# Nanobody substitutions against a Lactococcus DUF6985 domain-containing protein

Target sequence: MENKVFGDVQFDYGWKTNLEFEFLGTVFFLVVNAKSYFEDEGITENQENAYTYFLQNRVEIQKKIENILLNSVSLQSKNRFTPNCLLIERDGKMGILFDDKADLDNGIVVTIIPELKILTQDEYL

Starting nanobody, numbered sequentially along the chain: QLQLVESGGGLVQAGGSMRLSCAASRNIAIDDVGWHRQAPGKQRELVAKITRDGASYADSVKGRFTISRDNTKNTVYLQMNSLKVEDTAVYYCAAFSYRRQKLYWGQGTQVTVSS

Structure prediction before any mutation:
Amino acid sequence: MENKVFGDVQFDYGWKTNLEFEFLGTVFFLVVNAKSYFEDEGITENQENAYTYFLQNRVEIQKKIENILLNSVSLQSKNRFTPNCLLIERDGKMGILFDDKADLDNGIVVTIIPELKILTQDEYL
Amino acid sequence: QLQLVESGGGLVQAGGSMRLSCAASRNIAIDDVGWHRQAPGKQRELVAKITRDGASYADSVKGRFTISRDNTKNTVYLQMNSLKVEDTAVYYCAAFSYRRQKLYWGQGTQVTVSS
Repeated sequence: MENKVFGDVQFDYGWKTNLEFEFLGTVFFLVVNAKSYFEDEGITENQENAYTYFLQNRVEIQKKIENILLNSVSLQSKNRFTPNCLLIERDGKMGILFDDKADLDNGIVVTIIPELKILTQDEYL
Repeated sequence: QLQLVESGGGLVQAGGSMRLSCAASRNIAIDDVGWHRQAPGKQRELVAKITRDGASYADSVKGRFTISRDNTKNTVYLQMNSLKVEDTAVYYCAAFSYRRQKLYWGQGTQVTVSS
């Protein structure tokens, strides 16, 4: 499927594509998941607007995410958090999910919309 | 990690019924869970899926198969009625973790429908 904002997407438990994202000096390939339970639901306008905002502001968002993590949590090393997914909810809320080496069972999310905030994945999902 | 264990497969005569179970090693209430099947010489296909928003079915099984979930037991079921020889396949449980963005598979259970 071709989407005007996301480009080529495949449905595999959500509408998925990939994005390069730099975090603390390392470039990662994130899964971009426009959340959808069923293929016939498509991608919402709110999801398109959220991803457009992300793409237009990606360097600023990256730096804010790095800053909030460096200032708000105790890092054991630069490798504590590994970003893996930009998850975009049906209403346009979005955040980046990170694996957390200090808590292998519960990672974190750094939300971007509606506000910049750190949550555990248990709280967010 | 998520482990999935299927049970309930076996031999059944055409027109009969069978219930498959998929037991998960953790709570799967927020996960999307599906039953897939692979017949000899064919590609694996999604048969039924249950999500927080409901269930969906492949056209070939609509009205005959029912997927359900008991979150208190971390178990998803596939009730298969009016079985046909064409339903003969290995049936796999799969669960998609939003946390990991990853699909986890069970080992599969054989269903054989004899005429």

Every structure and binding outcome described here is computed rather than measured.

## CDR2 and the target's aromatic loops

Is the T51D candidate predicted to bind the target more strongly?

Result: No, it is predicted to bind more weakly. The binder's Thr51, in CDR2, rests against target Tyr37, whereas the candidate cannot be placed reliably. A negative charge probably suits this aromatic neighbour poorly. The starting design remains the current lead.

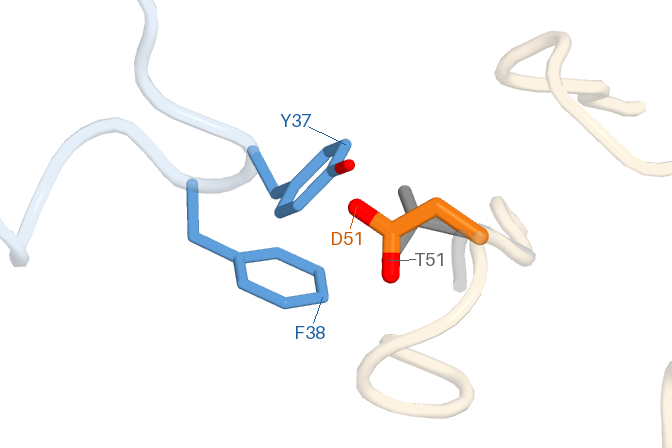
T51D near target Tyr37 and Phe38, with the old side chain gray, the new one orange and target residues blue. Throughout, dashed lines are the polar contacts of just the one model drawn; the text follows the consensus of the predictions, so the two can differ.

Do K49F and F96K together hurt binding?

Result: Yes, predicted binding suffers badly. In the current lead, Lys49 (CDR2) and Phe96 (CDR3) both touch target Tyr13. The candidate has no dependable pose, and although losing the Phe96 ring may matter, either substitution could be responsible.

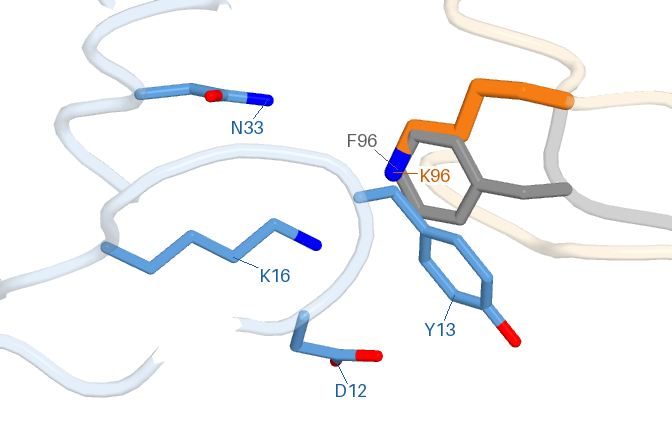
F96K near target Tyr13 and Lys16.

## CDR3 and the target's strands

In what direction, if any, would Q101M move binding?

Result: Downward, by prediction. The binder's Gln101 lies against Cys85 on a target strand. Methionine has a similar length but lacks the hydrogen-bonding amide, which may matter, though its placement is uncertain.

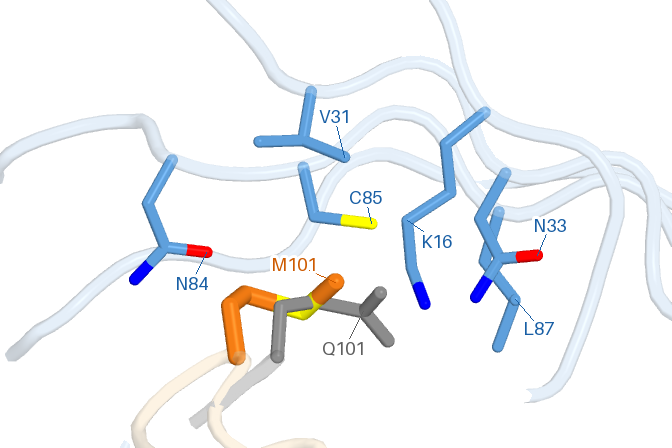
Q101M near target Lys16, Asn33 and Cys85.

Is Q101L expected to strengthen binding?

Result: No, predicted binding is far weaker, and no reliable complex emerges. Two nonpolar replacements for binder Gln101 fare poorly, suggesting that the site around target Cys85 prefers a polar side chain.

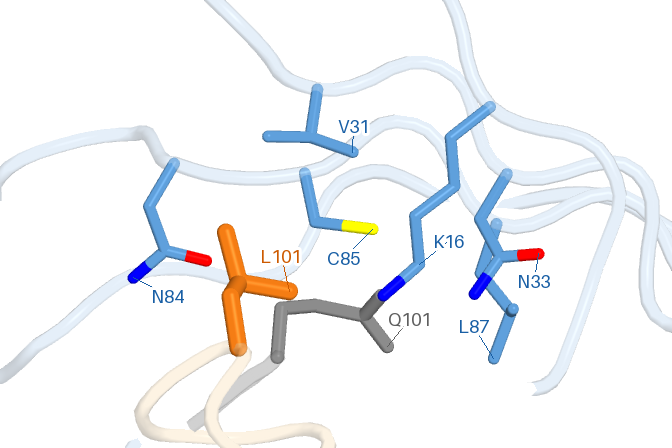
Q101L near target Lys16, Asn33 and Cys85.

## CDR1 and its neighbouring loops

Would I30R with D31F harm binding?

Result: No, the pair is essentially neutral in the prediction and is not kept. Binder Ile30 only grazes target Leu125, while Arg30 hydrogen-bonds to target Asp105 and Asn106 and forms a salt bridge with Asp122. Binder Arg99 gives up that same partner for target Asp99, so gains and losses may cancel. Position 31 makes no lasting contact either way.

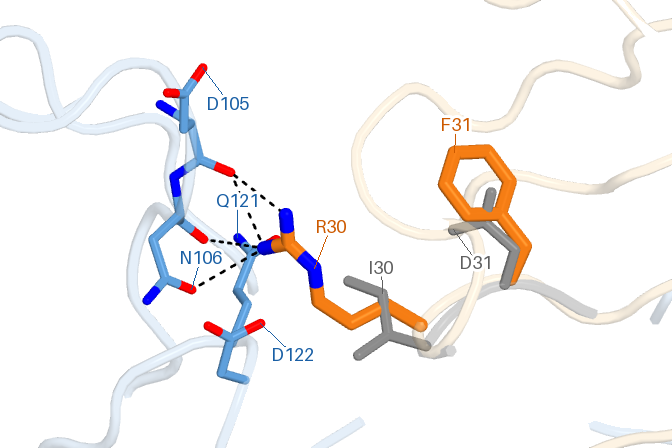
I30R and D31F, with target Asp105, Asn106 and Asp122.

Which way, if any, would D32K with S56T shift binding?

Result: Sharply downward, as modelled. Binder Asp32 (CDR1) and Ser56 (CDR2) ordinarily meet target Tyr13 and Phe38, respectively. Charge reversal is the more drastic change, but the candidate's pose is uncertain and the two effects cannot be separated.

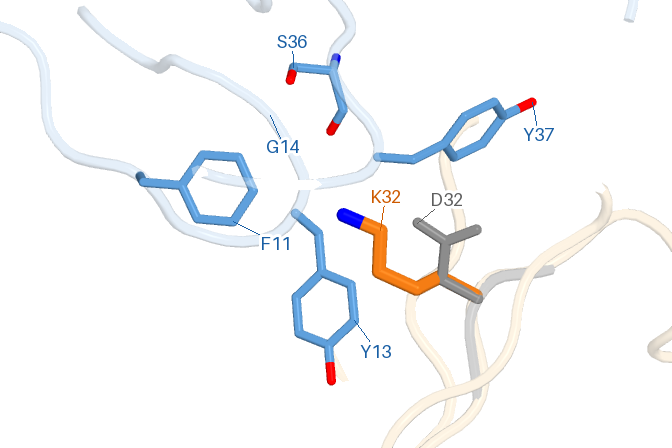
D32K near target Tyr13 and Tyr37.

Is the candidate with I30T and G34M predicted to bind more strongly?

Result: Yes, predicted binding improves, and it becomes the current lead. Two glancing CDR1 contacts firm up: Thr30 settles against target Leu125, and Met34 against target Tyr13, plausibly filling space that glycine leaves empty. Binder Arg52 gains a salt bridge to target Glu89 and a hydrogen bond to the Tyr124 backbone, though it nears the like-charged Lys35. Binder Asp32, Lys49 and Ser56 lose some packing. The credit belongs to the pair.

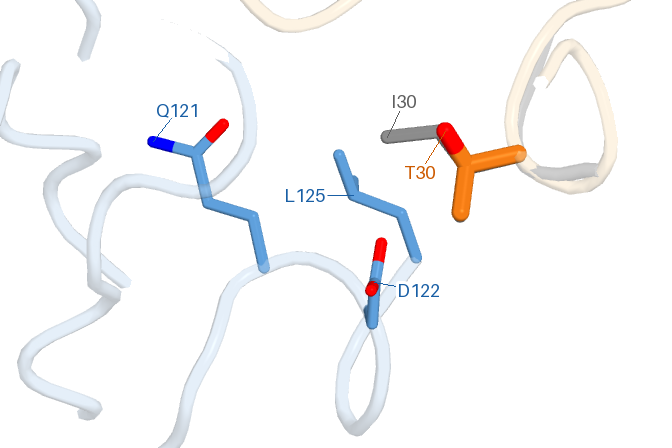
I30T near target Gln121, Asp122 and Leu125.

## Across CDR1, CDR2 and CDR3

Does combining D32F and Y98R impair binding?

Result: Yes, modelled binding suffers greatly. In the current lead, Asp32 touches target Tyr37, and Tyr98 (CDR3) spans target Lys35, Leu87 and Leu125. Crowding at position 32 or repulsion from target Lys35 is conceivable, but there is no trustworthy pose to check.

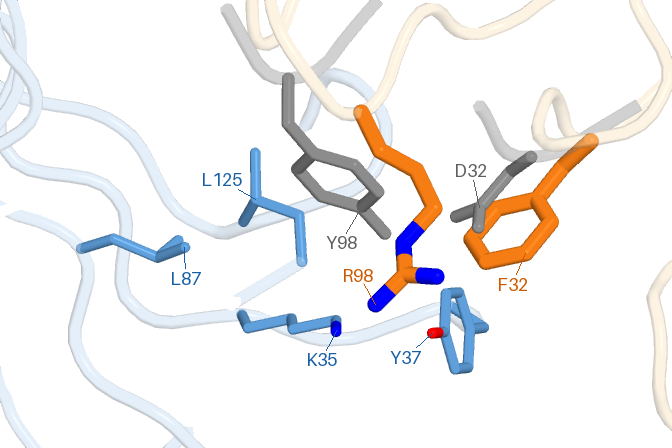
Y98R and D32F, with target Lys35, Tyr37, Leu87 and Leu125.

Where would D53Y with R99W take binding?

Result: Far downward, in the prediction. Binder Asp53 (CDR2) hydrogen-bonds to target Tyr37, and binder Arg99 (CDR3) leans on target Gln121. Bulky rings may fit these polar contacts poorly, although the new arrangement is unresolved.

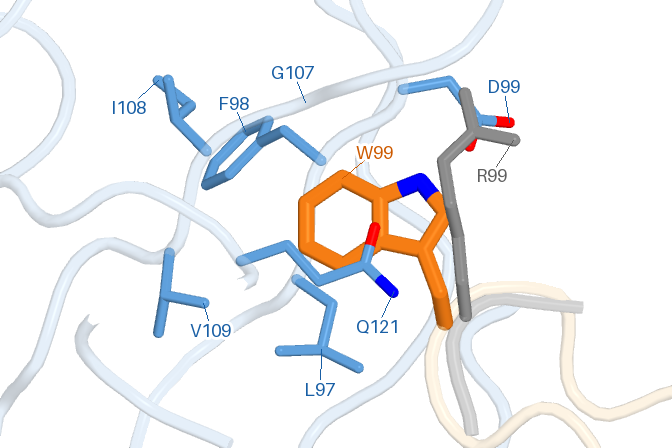
R99W near target Leu97, Asp99 and Gln121.

Is K49G predicted to tighten binding?

Result: No, predicted binding is comparable, and Lys49 stays. Glycine loses the hydrogen bond to the backbone of target Tyr37. New contacts may compensate: binder Asp32 hydrogen-bonds to target Tyr13, and binder Leu46 reaches target Phe38.

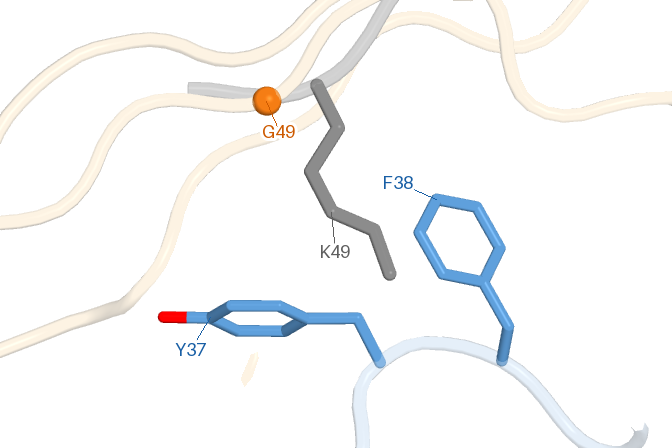
K49G near target Tyr37 and Phe38.

## Around target Tyr13

Would M34I with F96S hurt binding?

Result: Yes, computed binding falls steeply, with no convincing pose. Binder Met34 and Phe96 both press against target Tyr13. A branched isoleucine and a small polar serine probably cannot, together, cover that ring as well.

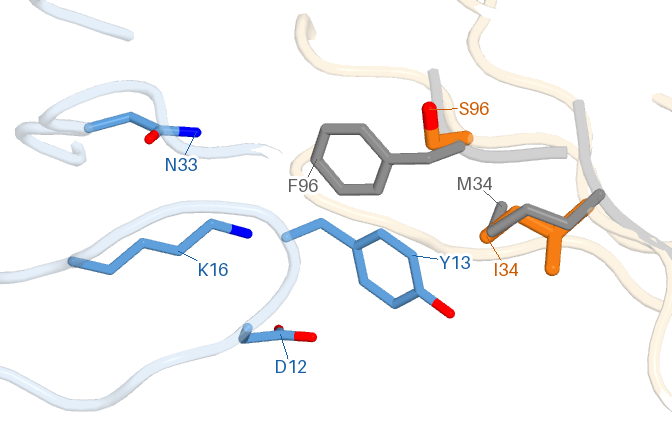
F96S and M34I, with target Tyr13 and Lys16.

In what direction, if any, would M34Y move binding?

Result: Downward, as computed. Binder Tyr34 still contacts target Tyr13, but binder Lys49 loses its hydrogen bond to target Tyr37, while binder Arg99 gains one to target Asp105. A rigid ring may fit less easily here than flexible methionine.

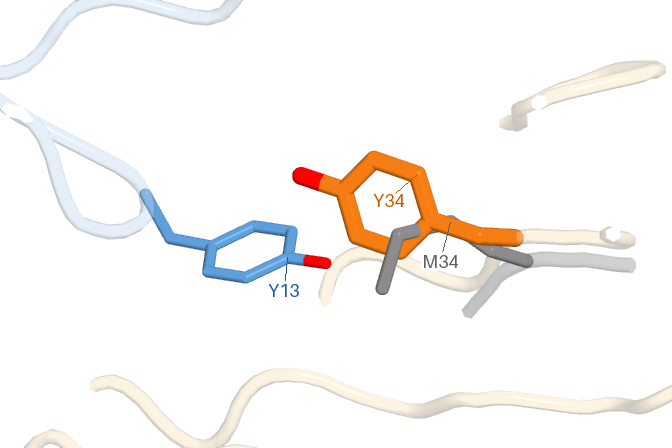
M34Y beside target Tyr13.

Is the candidate with M34G and F96E expected to bind more strongly?

Result: No, it is predicted to bind far more weakly and cannot be positioned with confidence. Two nonpolar partners of target Tyr13 give way to a gap and a negative charge, probably leaving the ring poorly covered.

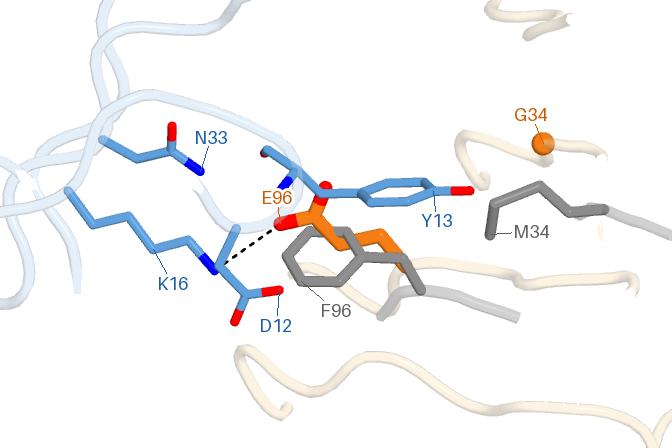
F96E and M34G, with target Asp12, Tyr13 and Lys16.

## CDR2 and the surrounding interface

Does R52K harm binding?

Result: No, it is predicted to help, and this candidate becomes the current lead. Lys52 keeps arginine's links to target Glu89 and Tyr124 and stays near target Lys35, so its own contacts do not explain the gain. Elsewhere, binder Asp32 gains a hydrogen bond to target Tyr13 and binder Leu46 meets target Phe38, while binder Gln101 and Leu103 lose contacts.

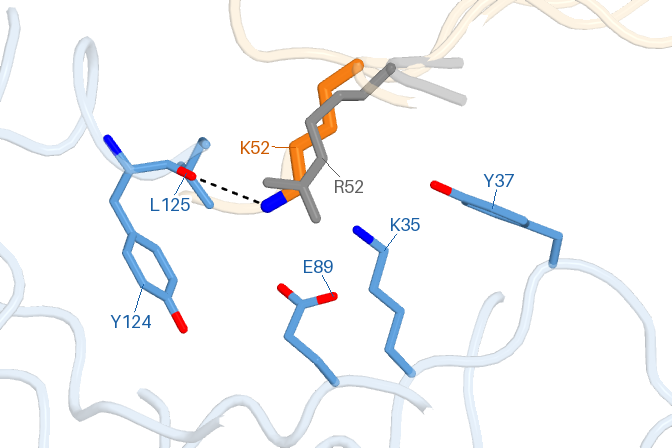
R52K near target Lys35, Glu89 and Tyr124.

Which way, if any, would T51F with L103M move binding?

Result: Upward, by prediction, and both join the current lead. Phe51 gives up threonine's hydrogen bond to target Tyr37 but offers it a broad aromatic surface. Met103 (CDR3) reaches target Tyr13, which Leu103 no longer holds, and binder Ser56 regains target Phe38. Better coverage of these rings is a plausible cause, with neither substitution tested alone.

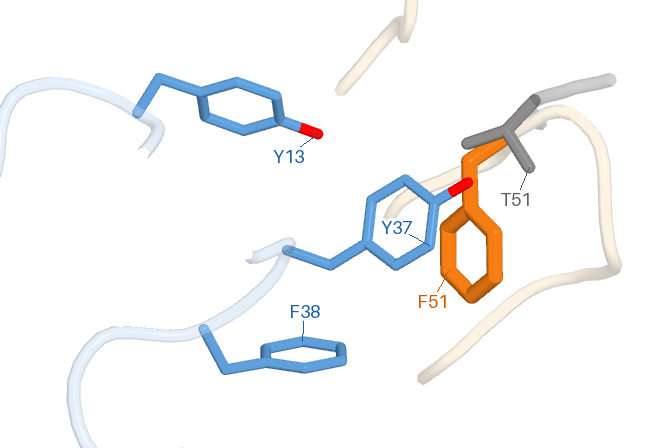
T51F near target Tyr13, Tyr37 and Phe38.

Are F51L and K52R together predicted to strengthen binding?

Result: No, modelled binding is much weaker. Leu51 still touches target Tyr37, and Arg52 hydrogen-bonds to the target backbone at Asp122 and Leu125. However, binder Asp32, Lys49 and Ser56 lose packing against target Tyr37, Tyr13 and Phe38, respectively, which may outweigh the new bonds.

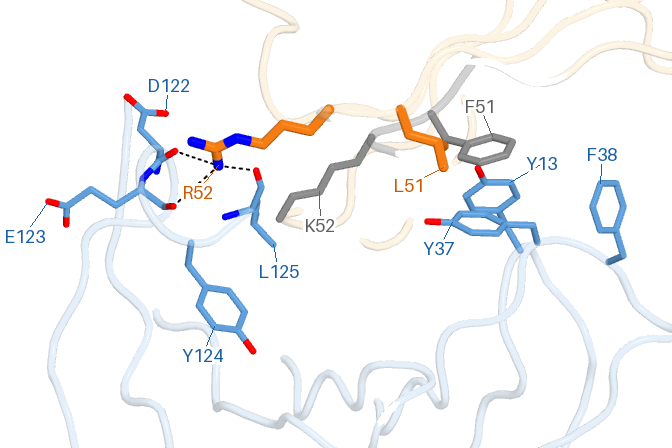
K52R and F51L, with target Tyr37, Asp122 and Leu125.

## The CDR1 and CDR2 loops

Would A29G hurt binding?

Result: No, it is predicted to be essentially neutral and is not carried forward. Neither alanine nor glycine at this CDR1 position engages the target consistently.

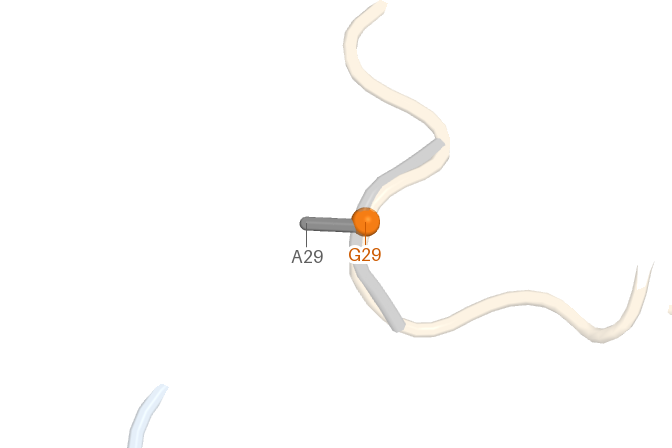
A29G, with no target residue close enough to be drawn.

Where would T30I with F51Y take binding?

Result: Steeply downward, as modelled. Ile30 still meets target Leu125, and Tyr51 touches target Phe38 as well as Tyr37. Yet binder Asp32 and Lys49 lose their hold on target Tyr13, suggesting that the pair disturbs the fit around that ring.

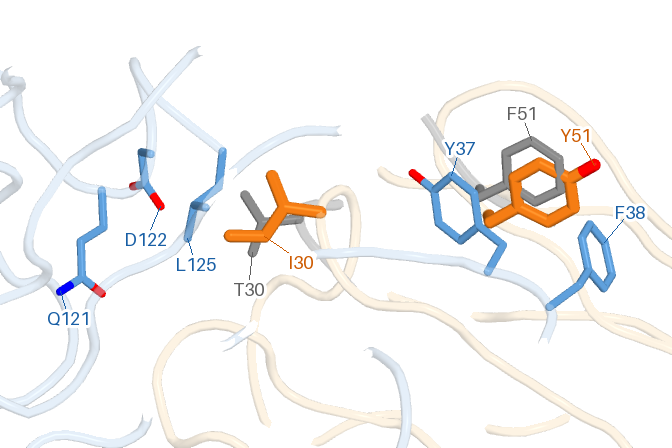
F51Y and T30I, with target Tyr37, Phe38 and Leu125.

Is the candidate with K49M and D53I predicted to bind more strongly?

Result: No, predicted binding is comparable, so the current lead stands. Met49 keeps contact with target Tyr13 and trades lysine's hydrogen bond to target Tyr37 for packing against Phe38, perhaps an even exchange. Binder Asp53 now only brushes target Tyr37, so Ile53 probably loses little by making no stable contact.

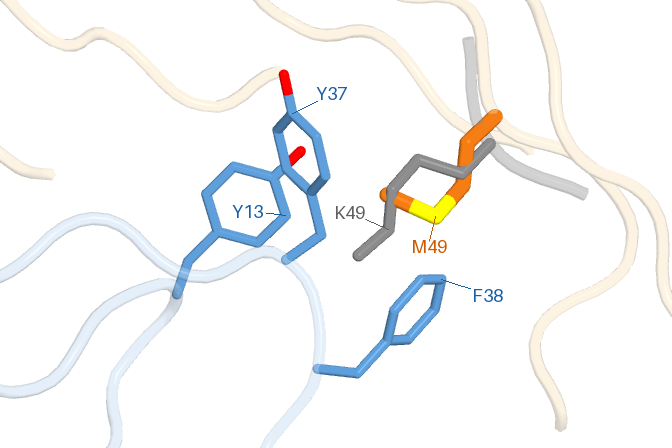
K49M near target Tyr13, Tyr37 and Phe38.

## The whole interface

The best design overall carries I30T, G34M, T51F, R52K and L103M. It is predicted to bind far better than the start, with moderate confidence in the modelled interface.

Final sequence: QLQLVESGGGLVQAGGSMRLSCAASRNIATDDVMWHRQAPGKQRELVAKIFKDGASYADSVKGRFTISRDNTKNTVYLQMNSLKVEDTAVYYCAAFSYRRQKMYWGQGTQVTVSS

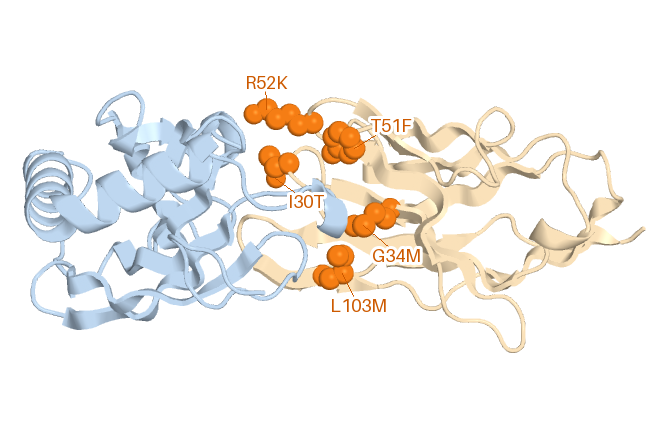
The final complex, with the target pale blue, the binder pale orange and side chains that differ from the start as orange spheres.

The predictions favor a binder that covers the target's aromatic loop residues. Target Tyr13 takes nonpolar packing from binder Met34, Phe96 and Met103, plus a hydrogen bond from Asp32. Binder Phe51 and Ser56 meet target Tyr37 and Phe38, while binder Thr30 and Tyr98 cover target Leu125.

They also favor polar residues around this core. Binder Gln101 hydrogen-bonds to target Lys16 and Asn33, binder Arg99 pairs with target Asp122, and lysine is preferred to arginine at binder position 52. Binder positions 29, 31 and 49 appear more tolerant.

The predictions disfavor aspartate at binder position 51, tyrosine at 34, and methionine or leucine at 101. Replacing binder Asp32, Phe51, Phe96, Tyr98 or Arg99 also looks risky, although that evidence comes only from paired substitutions.